The target is a bacterial Mut7-C RNAse domain-containing protein.

Target sequence: MKKPKFVIDQMCGRLAKWLRLMGYDAAYFRKIEDVELVNIARRENRVILTRDTGLIKRSPIANGSVKVLLVDSEKLDKQLKQLVKYFNLKCNNDLKRCVECNSELEKISKSEAKDKVPLYVYETQKILSRCTSCGRHYWRGTHWENIRSKFEEICYK

Starting minibinder sequence: MSEYEDFDYEELYRRIRRELRDYDLESSSGSSSEAEELLREVLRQDKPFFGMQIGNEVILFYLDEDDDLKPFRFRKRQ

In silico complex, binder last:
Amino acid sequence: MKKPKFVIDQMCGRLAKWLRLMGYDAAYFRKIEDVELVNIARRENRVILTRDTGLIKRSPIANGSVKVLLVDSEKLDKQLKQLVKYFNLKCNNDLKRCVECNSELEKISKSEAKDKVPLYVYETQKILSRCTSCGRHYWRGTHWENIRSKFEEICYK
Amino acid sequence: MSEYEDFDYEELYRRIRRELRDYDLESSSGSSSEAEELLREVLRQDKPFFGMQIGNEVILFYLDEDDDLKPFRFRKRQ
């Protein structure tokens, strides 16, 4: 099964960040017209995630040429569970996608990270990453396992 | 020393504040003292799950009680 890509309307911004944290390509636009949202979804082969039932009436969605999933709940954990079940999403991704800009992260050496992260991070972290698109540097906290436990709850319960 | 054992959150807090003494912790709740107390508590529980930096901004992410990713934003004074 092909790994899905998403585009998410302004009402579901928290969902976009969590999907990126799970390693999925999730485009999100704070302000976008419905026509352009549909155009992006068609052009980039993305599934639209929305709570806006009015969007479903658009011709490309109504005739099936653009895929949409109506997100049933306002609760984030229920939204994630819906997507995991519907798309059979994997919940074992590491911090590999920029939460803010949606680009992929690359691991970098400690020498490349020098003076680019706080000193306590530089001194304590073995794995440092950088978004090559926006330049954000990332590191895992000391209890990253709590994020993995959250994903396991979503995926298997 | 294992980064998962013998964690001294008071030392980590002091190092963060010393290193970021030229940064302001942004408060969306309206009070900088409330934001500082929340940061201290989150660090005491060792709950920042990941962080990021770009330019003069450092962000530490944690999960709140509703499982939302919430930021602590530090911005360098200029």

All structures, and the effect of every mutation, are computed predictions rather than measurements.

The binder's G51R mutant should bind the target less tightly than the baseline, the best design so far, which here is the starting sequence. A long, charged side chain replaces glycine in strand 2. Neither version docks reliably, so contacts cannot explain the loss.

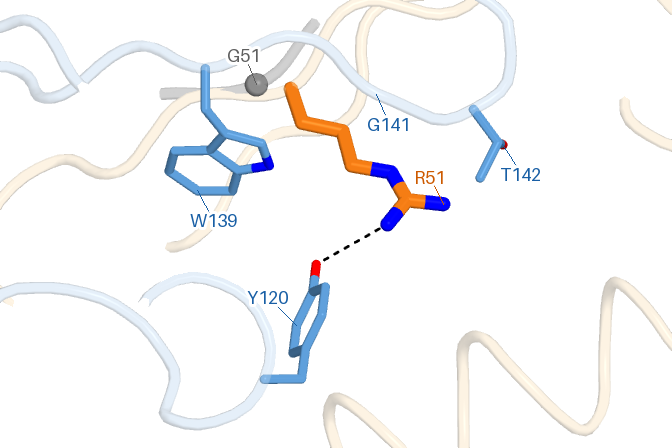
G51R with target Y120, W139, G141 and T142, showing the old side chain in gray, the new in orange and target residues in blue. Dashes in these pictures mark polar contacts in a single prediction; only those that persist from model to model count as bonds in the text.

D68E, compared with the baseline, is predicted to preserve affinity. This strand 4 side chain lengthens but keeps its charge, and the binder's placement stays uncertain. Only improvements are carried forward, so D68 remains.

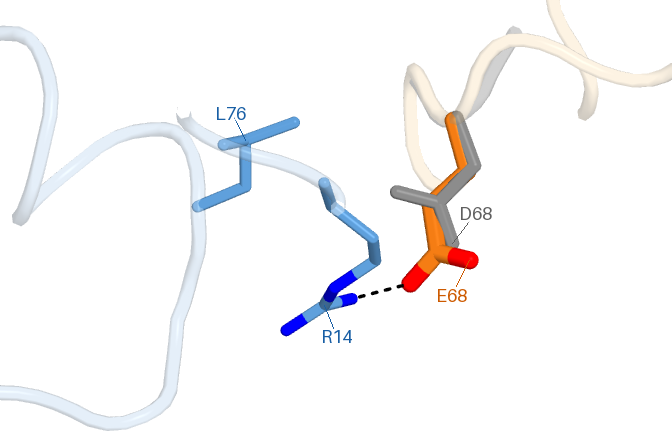
D68E with target R14 and L76.

Once E19W is made, the modelled interaction is undermined. A bulky aromatic replaces an acid in helix 1, with no dependable pose to show why this hurts.

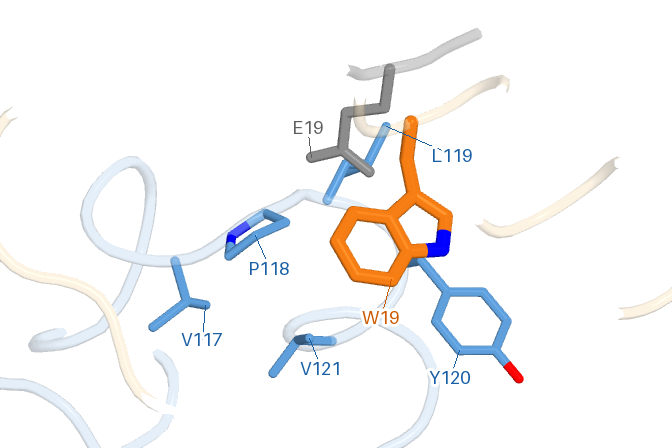
E19W with target V117 through V121.

The E3V mutant should bind as well as the baseline. Removing this loop charge leaves the docking unresolved.

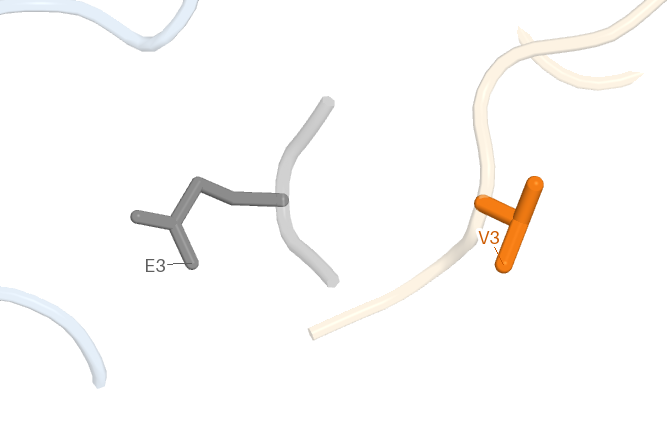
E3V, with the old binder laid onto the new pose and no target residue near enough to draw.

L63T is predicted to leave affinity about unchanged. Strand 3 gains a smaller, polar side chain, and the binder still has no clear position on the target.

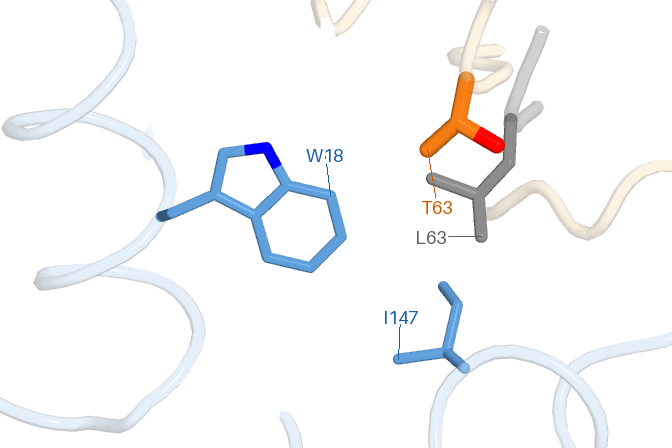
L63T with target W18 and I147.

Once F7A, D46H, Q53W and D68Q are made together, the predicted interaction weakens. The mutations span helix 1, a loop and strands 2 and 4. None is isolated, and there are no trustworthy contacts to interpret.

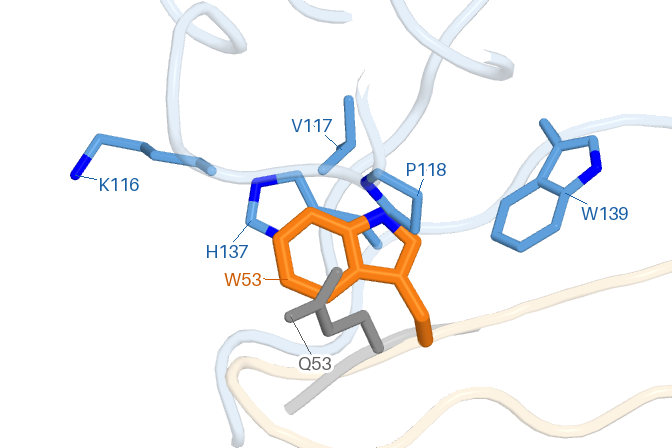
Q53W with target K116, V117, P118, H137 and W139.

The L63K mutant should bind less tightly than the baseline. Since threonine is tolerated here, lysine's charge or length may be the problem, though the pose is too uncertain to tell.

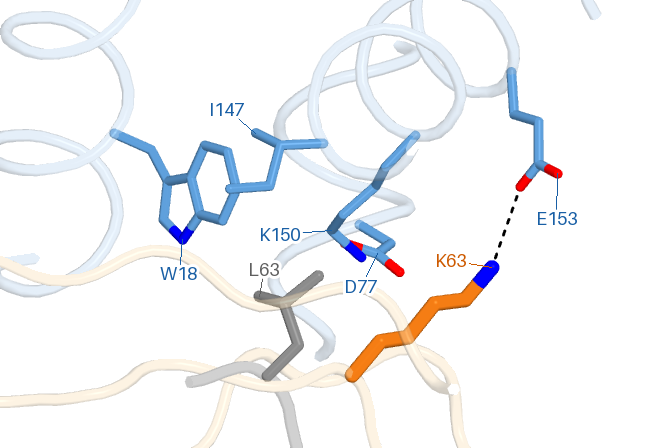
L63K with target W18, D77, I147, K150 and E153.

L69V is predicted to preserve affinity. This mutant can be placed on the target, but V69 in strand 4 only grazes target K17, W18 and L21. The starting sequence remains the baseline.

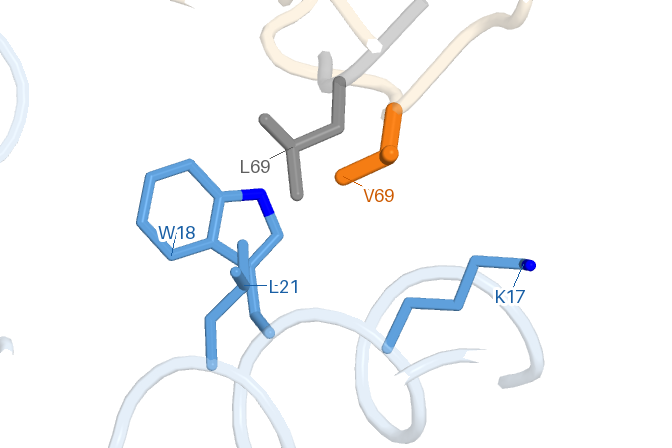
L69V with target K17, W18 and L21.

Once M52F is made, the modelled interaction is strengthened. Where the baseline has no settled pose, F52 in strand 2 now rests against target E100, R136 and Y138. Its rigid ring plausibly suits the tyrosine and the aliphatic stems of the two charged residues better than flexible methionine does. This mutant becomes the baseline.

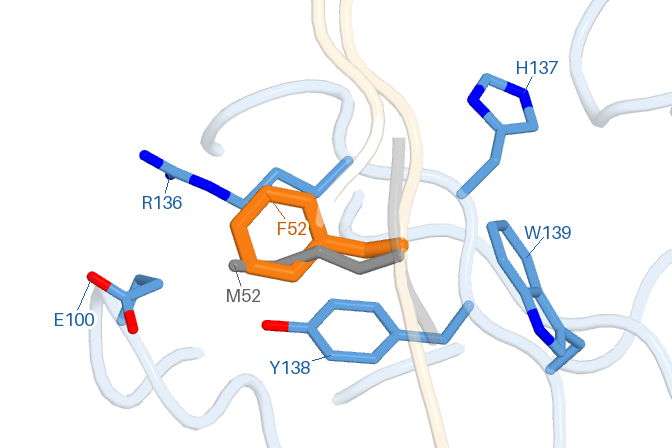
M52F with target E100 and R136 through W139.

The L63F mutant should bind less tightly than this baseline. L63 lies against target W18, whereas with phenylalanine the binder loses its defined placement. The ring may be too bulky beside the tryptophan.

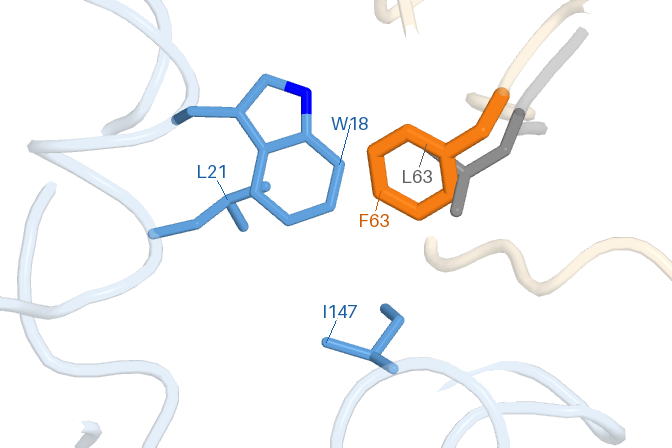
L63F with target W18, L21 and I147.

F52A, compared with the baseline, is predicted to enhance affinity greatly. Alanine gives up target E100 but still touches R136 and Y138. Elsewhere, binder E19, P48 and F49 gain packing against target P118, H143 and T142, respectively. Binder R15 loses its salt bridge to target E123, while I16 and Q53 part from target Y120 and K116.

With both phenylalanine and alanine outperforming methionine, size alone cannot explain position 52. The scattered changes suggest that alanine lets the whole binder settle differently. The baseline now carries A52.

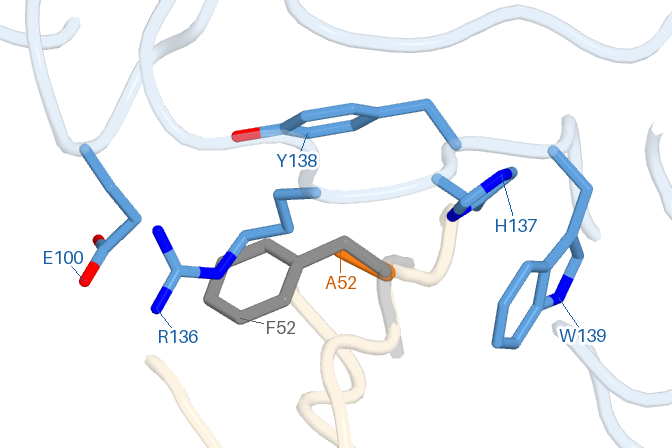
F52A with target E100 and R136 through W139.

Once Q53L is made, the predicted interaction is severely undermined. Like glutamine, leucine at this strand 2 position contacts target V117 and W139 and pairs its backbone with H137, and it also reaches P118. However, binder F49 loses its backbone hydrogen bond to target T142, and A52 loses contact with target R136. The local contacts do not explain so large a drop, but glutamine's polar, slimmer side chain may help the strand lie properly.

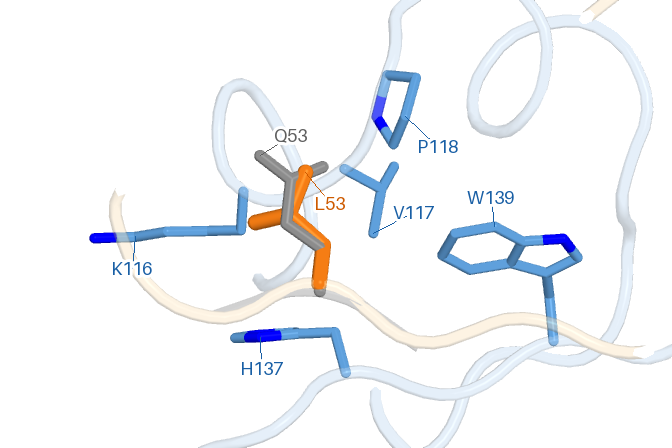
Q53L with target K116, V117, P118, H137 and W139.

The mutant combining E19D, P48L, F49V and A52F should bind more tightly than the baseline. In helix 1, the shorter D19 gives up target P118 and a hydrogen bond to the L119 backbone. It lies against L119 and Y120, still bonded to the Y120 backbone. In the loop, L48 trades proline's packing against target H143, N146 and I147 for a backbone hydrogen bond with H143, perhaps using the amide hydrogen that proline lacks. V49 in strand 2 keeps the backbone bond to target G141, loses the one to T142, and shifts its packing from those residues to H143 and I147. F52 regains target E100.

Elsewhere, binder I16 and L20 pick up target Y120 and P118, and D46 exchanges packing against target H143 for a hydrogen bond to T142. Binder F50 leaves target L95, and E57 loses its salt bridge to target R136. No single mutation can be credited, and all four enter the baseline.

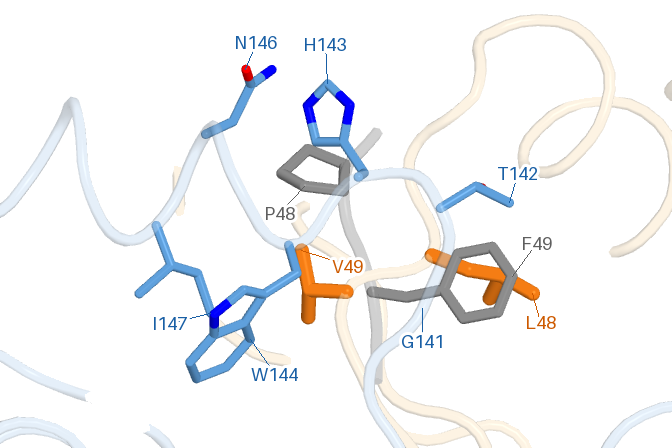
F49V and P48L with target G141 through W144, N146 and I147.

D46Q, K47H, I54F and V58M together are predicted to reduce affinity. In the loop, Q46 bonds to target H143 and N146 but gives up aspartate's hydrogen bond to T142. H47 loses lysine's contact with target H143 and merely brushes N146. The larger strand residues find no new partners, F54 staying on target R136 and M58 on P118 and W139.

Binder F50, L63 and D67 gain contacts with target L95, I147 and K150, while V49 and Q53 lose target H143 and V117. The disturbed loop may be responsible, but the mutations are not tested separately.

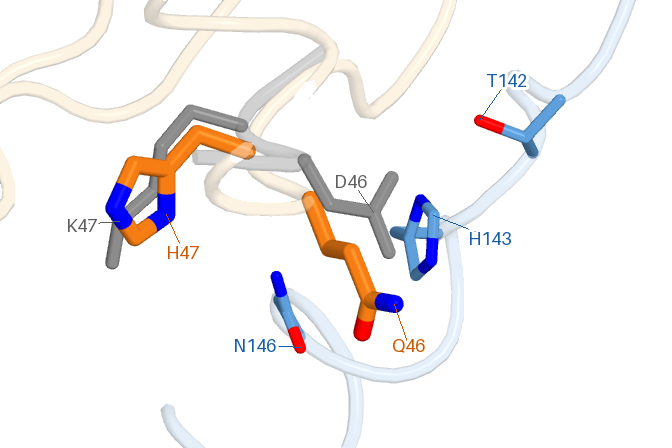
D46Q and K47H with target T142, H143 and N146.

Once L63V is made, the modelled interaction is preserved. Leucine sits against target W18 and H143, which valine scarcely reaches. The backbone of binder D67 gains a hydrogen bond to target W18, and K47 loses contact with target H143. As with threonine earlier, shrinking position 63 seems to cost little. The baseline keeps L63.

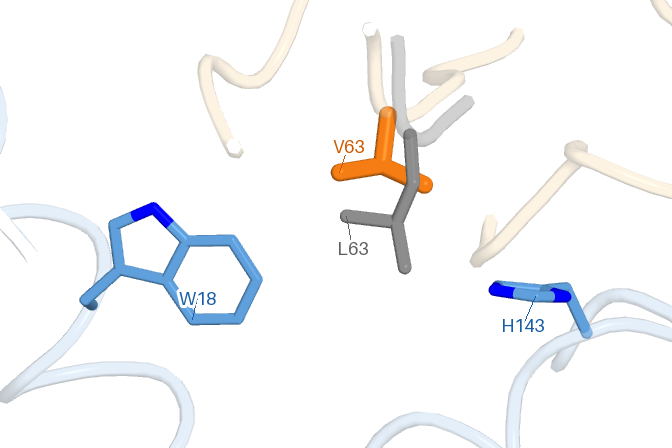
L63V with target W18 and H143.

The mutant with L48R, F50A, G51L and Q53Y should bind far less tightly than the baseline, and it no longer docks reliably. In the baseline, binder L48, G51 and Q53 form backbone hydrogen bonds with target H143, W139 and H137, while F50 nestles among target L21, V99, Y138 and W144. Removing that ring and crowding the paired strand could both contribute, though their effects cannot be separated.

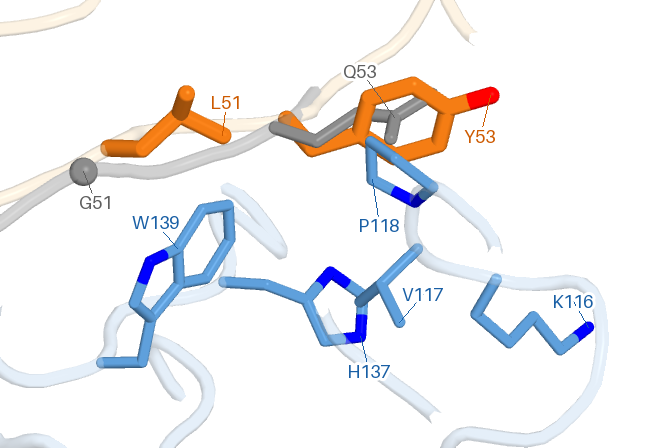
Q53Y and G51L with target K116, V117, P118, H137 and W139.

The best design overall carries E19D, P48L, F49V and M52F relative to the start. It is predicted to bind far more tightly, with a confidently modelled interface.

Final sequence: MSEYEDFDYEELYRRIRRDLRDYDLESSSGSSSEAEELLREVLRQDKLVFGFQIGNEVILFYLDEDDDLKPFRFRKRQ

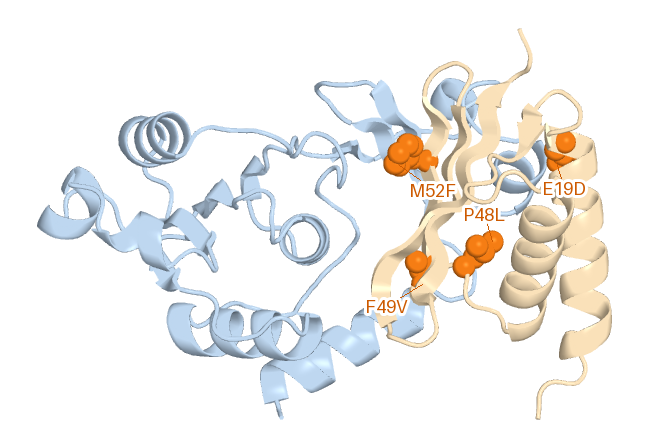
The final complex, with the target pale blue, the binder pale orange and side chains that differ from the start as orange spheres.

The predictions favor a binder whose residues 48 to 53 pair, backbone to backbone, along target H137 to H143. In the best design, this stretch has aliphatic L48 and V49, aromatic F50 in a hydrophobic patch, glycine at 51 and glutamine at 53. Position 52 accepts phenylalanine or alanine, with alanine far ahead in the only direct comparison.

Around this strand, nonpolar binder residues L12, I16, L20, V58 and L60 cover target P118, Y120 and W139, while L63 and L69 meet target W18. The short acids D19 and D46 hydrogen-bond to target Y120 and T142, and binder R15, D67 and D68 form salt bridges with target E123, K150 and R14. Most of these roles rest on modelled contacts rather than individual mutations.

The predictions disfavor leucine at binder position 53, lysine or phenylalanine at 63 and, in the starting sequence, arginine at 51 or tryptophan at 19. They also argue against removing the F50 ring while adding bulk along the paired strand.